# Reading an antibody interface on 8-oxo-dGTP diphosphatase

Picture a glutamate on an exposed strand, surrounded by a largely acidic surface. It belongs to our target, an 8-oxo-dGTP diphosphatase from Bacillaceae.

Target: MKKVAAAIIKDRDQLLIAKRHANDPLAGKWEFPGGKLEPGETPEECLVREIREELRIEIEIGSFYDDTVYGSKDQAIHLLFYWAEVMNGEVKPVVHDDVKWITIKELTRFDFAPADIPIVKRLEREYI

Starting antibody Fv: VH: QITLKESGPTLVKPTQTLTLTCTFSGFSSPSEMGVVSWIRQPPGKALEWLASINYYGITANNPSLKSRLTVTKDTSKNQVVLTMTNMDPVDTATYYCARVGFAPGGFKLMAVWGQGTLVTVSS VL: DIQMTQSPSSLSTSVGDRVTITCRASQGIGKDFAWYQQKPGKAPKLLIYAASRLQSGVASRFSGSGSGTDFTFTISSLQPEDVATYFCQQHTRGRFTFGQGTKLEIK

The predicted pose of the binder on its target:
Amino acid sequence: MKKVAAAIIKDRDQLLIAKRHANDPLAGKWEFPGGKLEPGETPEECLVREIREELRIEIEIGSFYDDTVYGSKDQAIHLLFYWAEVMNGEVKPVVHDDVKWITIKELTRFDFAPADIPIVKRLEREYI
Amino acid sequence: QITLKESGPTLVKPTQTLTLTCTFSGFSSPSEMGVVSWIRQPPGKALEWLASINYYGITANNPSLKSRLTVTKDTSKNQVVLTMTNMDPVDTATYYCARVGFAPGGFKLMAVWGQGTLVTVSS
Amino acid sequence: DIQMTQSPSSLSTSVGDRVTITCRASQGIGKDFAWYQQKPGKAPKLLIYAASRLQSGVASRFSGSGSGTDFTFTISSLQPEDVATYFCQQHTRGRFTFGQGTKLEIK
């Protein structure tokens, strides 16, 4: 089963969300940014690498938040969600169509990728 | 249990370069280092954050001191090293290293500090 | 950069009294905020993180509140061992700024 890491990047009371590229199968959906783990890579290493590549920032990885499995068994992915914070740089979307800093109360305004929805719902339950 | 200890010279002359080492222990894995920060406190004055480094080597420096500060790590030795150039008598302070921990909800806390080392800058 | 201003700078009061210390951030920081106690010759000791969460092993007479720019630290009933300097701290975006401190003494 493929492992994917995603970062819940926090700045004060806001979280960073990113809009999937127009050429992506989930175009127009919002997500917590991240990517697939490479062989031998920890989720934390993956997130530092992926976020640098996708958003041009350096992040500090915080605690593990939650995980979920999405999809059918032969196409299933294991998503691992970590808290994170910008350590250096300003967000510049390289692969995403848009980025926004939003509060947890605003999460309901955005159409999230299906794989992220369980985490979005947990954030709403625990922090609103 | 995680511990930190500062080591290095206690007396330096003006214009010299200060090098301090923070040695940490009690981690179950190297990634538990998290973020290590250097903080100083002149006698009787407020704490001042100097610089931080994480497990992956990413740093942040206090902008007012940025040109004078270098932070490096050697995780094989469980060490973080602060280098501060062009020392001046106003830099006389107790120097601490501290580990930045993380709590649920993405919050930070500095619960583990070294005992501190007084560095006096005088001719 | 974010500046933290504490009030008062010093306070002298009696055992058993309620102590209140405030800290103001120059811009909104959510709850990225902590309180520390420091005794002479010692490293700071974390008391409260996330503005209101009590650190493990810290007495329940200590409490904190606030969000955004205005934060309050309270000792419900001052004890002799609480004589110390108290510092607030913000920790947004990988940077740390401390308040100038409040020196607490017993009359």

That glutamate is Glu60. Target residues carry no prefix, while H: and L: mark the binder's heavy and light chains, each numbered sequentially. All structures and binding effects here are computed rather than measured, and may be mistaken. We compare each design with the best so far, the reference.

## Design 1

We put alanine in place of L:Gly30, which grazes Arg12, and serine in place of L:Arg53, which has no lasting target contact. Predicted affinity increases over the start, and both swaps enter the reference.

L:Ala30 rests against Arg12 and Asp13, while L:Ser53 finds no steady partner. The added methyl group plausibly helps, though neither swap is tested alone.

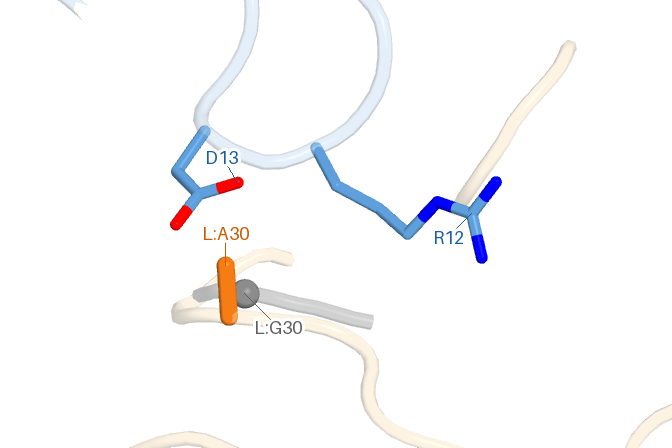
Alanine (orange) in place of L:Gly30 (gray), with the target's Arg12 and Asp13 in blue. The close-ups each come from a single predicted structure, whose polar contacts are dashed; the text counts only contacts that most of the models share.

## Design 2

Now take tyrosine in place of H:Gly105, whose backbone hydrogen-bonds to Tyr127, and glutamate in place of H:Gly106, which brushes Lys10 and Trp83. Introduced together, they are a large setback for predicted binding.

No reliable pose emerges. Perhaps this stretch of CDR-H3 needs glycine's small size or backbone freedom.

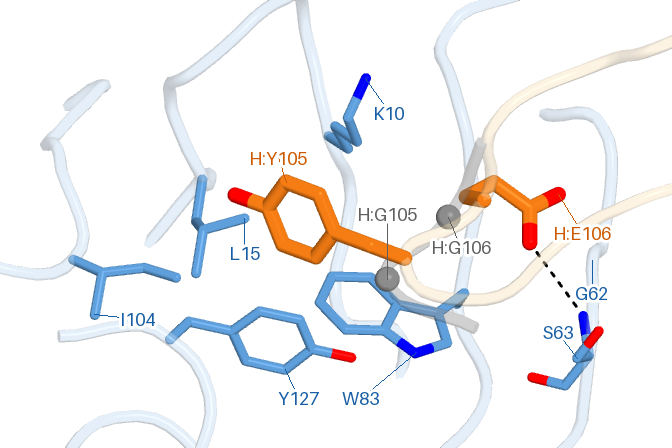
Tyrosine in place of H:Gly105 and glutamate in place of H:Gly106, with Lys10, Trp83 and Tyr127.

## Design 3

Here we have valine in place of H:Gly105, the partner of Tyr127, and asparagine in place of L:Ala30, which lies against Arg12 and Asp13. The computed result: a large loss in affinity.

The pose is again uncertain. Replacing H:Gly105 is the common thread with design 2, which suggests, without proving, that a side chain fits poorly there.

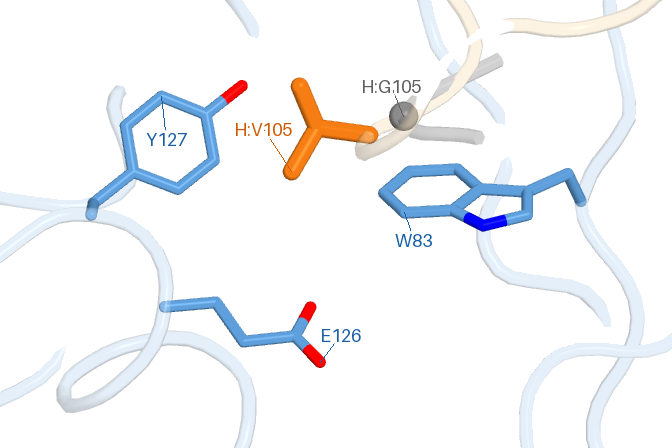
Valine in place of H:Gly105, with Trp83, Glu126 and Tyr127.

## Design 4

Consider tyrosine in place of L:Asp32, which forms a salt bridge with Lys10. This swap is predicted to be severely detrimental to binding.

We get no trustworthy pose to inspect. The charge is gone, but the bulky ring crowding the interface may matter more.

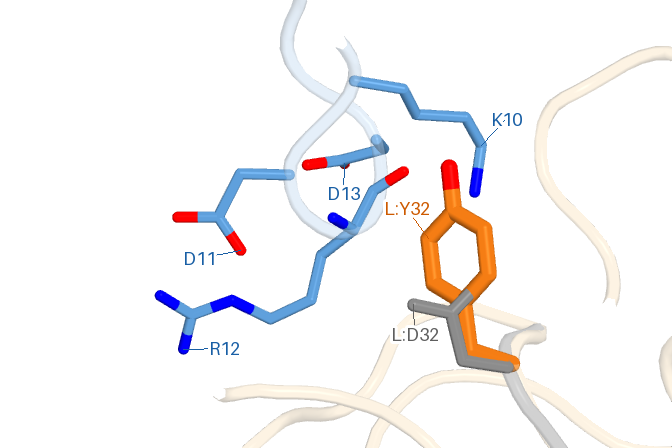
Tyrosine in place of L:Asp32, laid onto the earlier design's pose, with Lys10, Asp11, Arg12 and Asp13.

## Design 5

Next comes glutamate in place of L:Ile29, which only skims Arg12. Modelling suggests this may render the binder far less potent than the reference.

The complex cannot be placed with confidence. This position commonly anchors CDR-L1 in the antibody's core, so a charge could unsettle the loop.

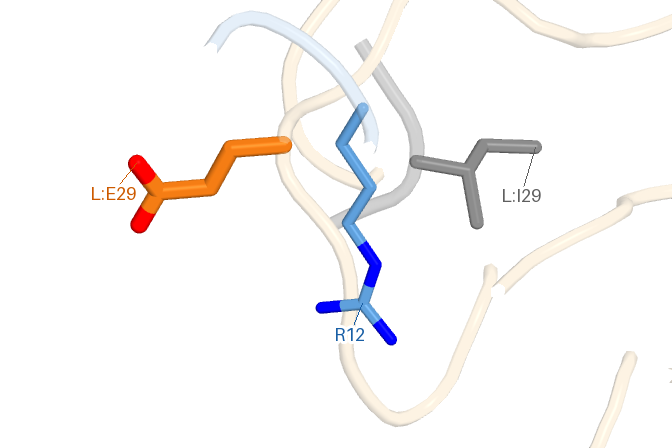
Glutamate in place of L:Ile29, with Arg12.

## Design 6

Turn to leucine in place of H:Tyr56, whose ring lies against Glu44, Glu45 and Val48 on a target helix. Once it is introduced, the modelled interaction strengthens greatly, and this becomes the reference.

H:Leu56 keeps the Glu44 contact, and H:Tyr55 joins it. H:Ile58 moves from Glu58 and Met87 to Val48, and H:Thr59 loses its backbone bond to Asn88. The smaller side chain probably lets CDR-H2 settle more comfortably against the helix.

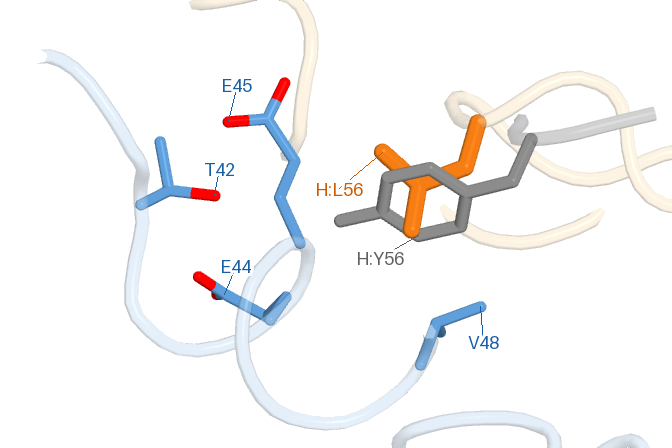
Leucine in place of H:Tyr56, with Glu44, Glu45 and Val48.

## Design 7

We try glutamate in place of H:Leu56, which touches Glu44, with proline in place of L:Gly94, which grazes Glu60, Glu85 and Met87. Predicted affinity decreases, so the reference stands.

H:Glu56 sits near Glu60, CDR-H2 returns to its earlier contacts with Glu58, Met87 and Asn88, and L:Pro94 has no steady partner. Uncompensated repulsion is a likely cost, though proline's rigidity could contribute.

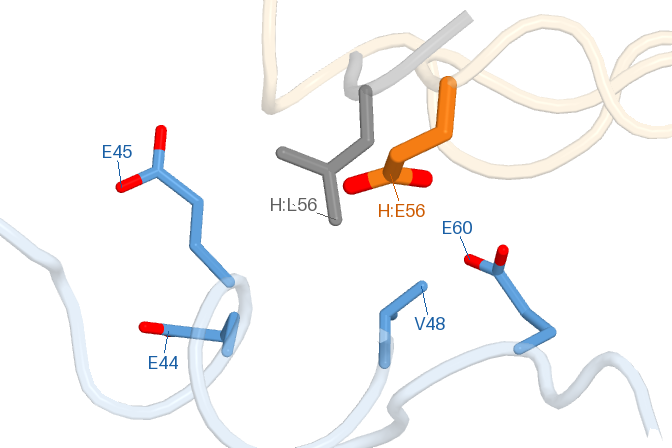
Glutamate in place of H:Leu56, with Glu44, Glu45, Val48 and Glu60.

## Design 8

This design has isoleucine in place of H:Asn54, lightly touching Glu60, and threonine in place of L:Ala30, resting on Arg12 and Asp13. In this binder, the pair is a major setback for computed binding.

H:Ile54 reaches Met87, L:Thr30 keeps alanine's partners, and H:Tyr55 leaves Glu44. These contacts hardly explain so large a drop, although losing a polar group beside Glu60 may matter.

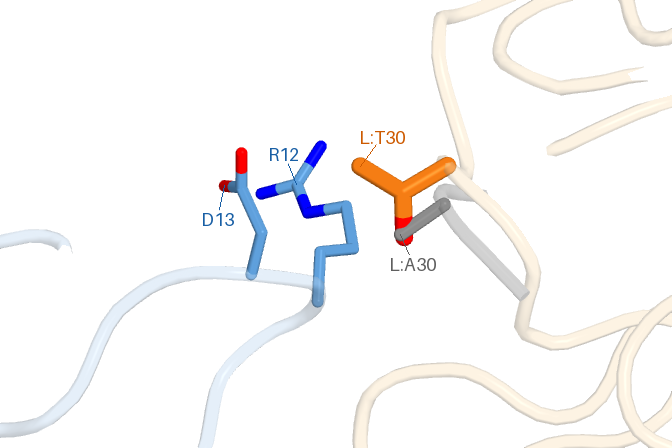
Threonine in place of L:Ala30, with Arg12 and Asp13.

## Design 9

What about tryptophan in place of H:Phe102, which covers Glu60 and Gly62? The prediction: essentially no change in affinity, so the reference keeps phenylalanine.

The larger ring also reaches Ile61 and Ala84. There seems to be room for it, but extra contact alone brings no clear benefit.

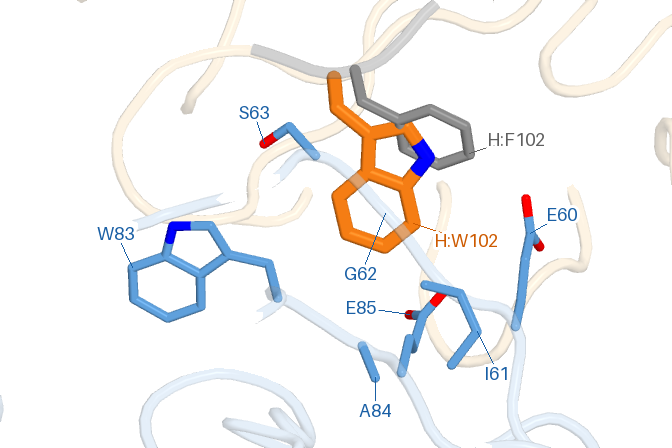
Tryptophan in place of H:Phe102, with Glu60, Ile61, Gly62 and Ala84.

## Design 10

We again put tryptophan in place of H:Phe102, over Glu60 and Gly62, adding tyrosine in place of L:Phe96, which has no stable target contact. The combination is predicted to benefit binding, and both swaps join the reference.

H:Trp102 now lies against Ile61, Gly62, Trp83 and Ala84. Lys10 trades H:Phe107 and L:Asp32 for the backbone of H:Gly105, while L:Arg93 and L:Arg95 hydrogen-bond to the backbones of Gly89 and Met87, respectively. Since tryptophan alone is neutral, L:Tyr96 appears to tip the balance. It still has no steady target partner, so it presumably acts by positioning the loops.

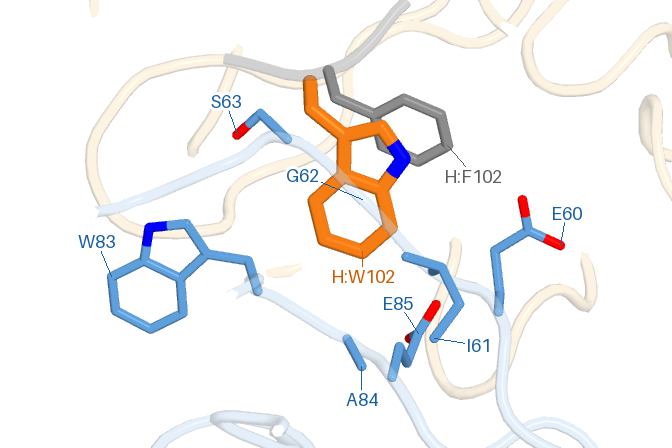
Tryptophan in place of H:Phe102, with Ile61, Gly62, Trp83 and Ala84.

## Design 11

Now look at asparagine in place of H:Tyr55, which leans on Glu44. This is expected to leave the binder about equally potent, and we keep the reference.

H:Asn55 scarcely reaches Glu44, but H:Leu56 spreads onto Glu45 and Val48, possibly compensating for the missing ring.

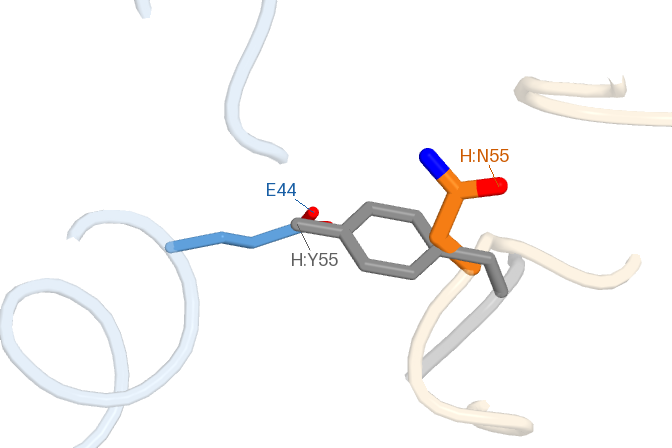
Asparagine in place of H:Tyr55, with Glu44.

## Design 12

We pair aspartate in place of H:Leu56, which meets Glu44, with glutamine in place of H:Ile58, which meets Val48. Once both are in, the predicted interaction persists roughly unaltered, and neither is carried forward.

H:Asp56 forms a salt bridge with Arg52, although it lies near Glu58, which H:Gln58 now touches. That bridge may offset the repulsion, a compensation the glutamate of design 7 lacks.

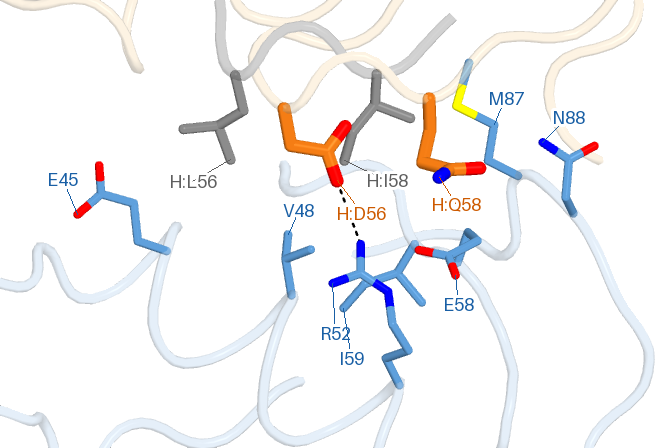
Aspartate in place of H:Leu56 and glutamine in place of H:Ile58, with Val48, Arg52 and Glu58.

## Design 13

Take phenylalanine in place of H:Ala60, which brushes Met87, and isoleucine in place of H:Trp102, which spans Ile61, Gly62, Trp83 and Ala84. Against the reference, computed affinity decreases sharply.

H:Ile102 retains only Gly62, and H:Phe60 merely grazes Met87 and Asn88. Losing the broad aromatic face is a likely cause, but we cannot separate the swaps.

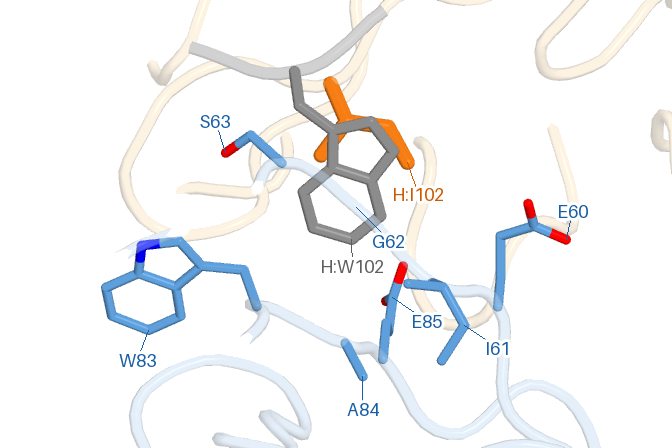
Isoleucine in place of H:Trp102, with Ile61, Gly62, Trp83 and Ala84.

## Design 14

Here is lysine in place of H:Val35, which sits against Glu60, with glutamate in place of L:Thr92, which sits against Arg12. Together they are a large setback for predicted binding.

Each forms a salt bridge with that same partner, so the new contacts do not explain the result. Stripping water from these charges may cost more than pairing repays, and L:Arg95 also loses its bond to Met87.

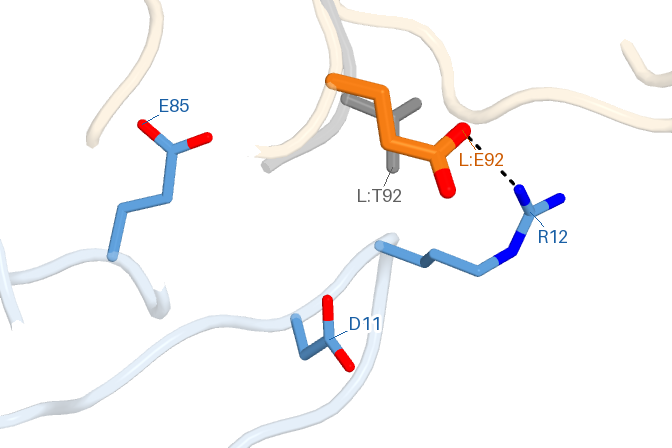
Glutamate in place of L:Thr92, with Asp11, Arg12 and Glu85.

## What this target wants

Design 10 is the best of the series, with a confidently modelled interface and predicted binding far better than the start. It carries H:Leu56, H:Trp102, L:Ala30, L:Ser53 and L:Tyr96.

Its sequence: VH: QITLKESGPTLVKPTQTLTLTCTFSGFSSPSEMGVVSWIRQPPGKALEWLASINYLGITANNPSLKSRLTVTKDTSKNQVVLTMTNMDPVDTATYYCARVGWAPGGFKLMAVWGQGTLVTVSS VL: DIQMTQSPSSLSTSVGDRVTITCRASQGIAKDFAWYQQKPGKAPKLLIYAASSLQSGVASRFSGSGSGTDFTFTISSLQPEDVATYFCQQHTRGRYTFGQGTKLEIK

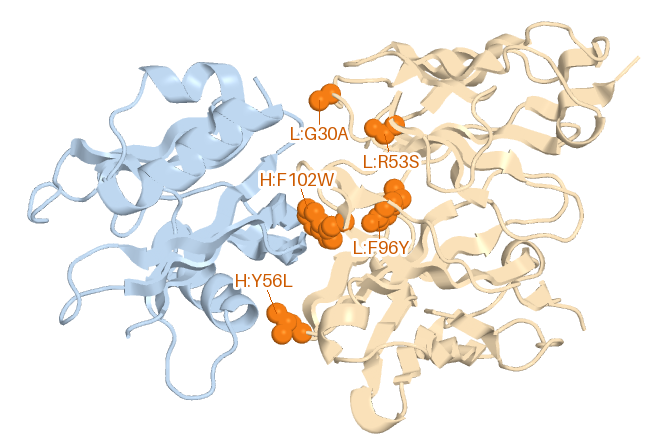
The whole final complex, with the target pale blue, the binder pale orange and side chains that differ from the start as orange spheres.

The predictions favor an aromatic ring over the target's strands, best as H:Trp102 together with L:Tyr96. At the helix they prefer H:Leu56 to tyrosine, while the ring of H:Tyr55 seems dispensable. Our opening glutamate, Glu60, is met by the uncharged H:Val35 and H:Asn54, and the Arg12 loop by the compact L:Ala30 and L:Thr92. Salt bridges come from H:Lys108 to Glu85 and from L:Arg93 to Asp11 and Glu90, though no swap tests them.

The predictions also favor keeping H:Gly105 and H:Gly106, and avoiding an acid at L:Ile29 or a bulky ring at L:Asp32. Treat new charges with caution, because here even an added salt bridge does not ensure stronger predicted binding.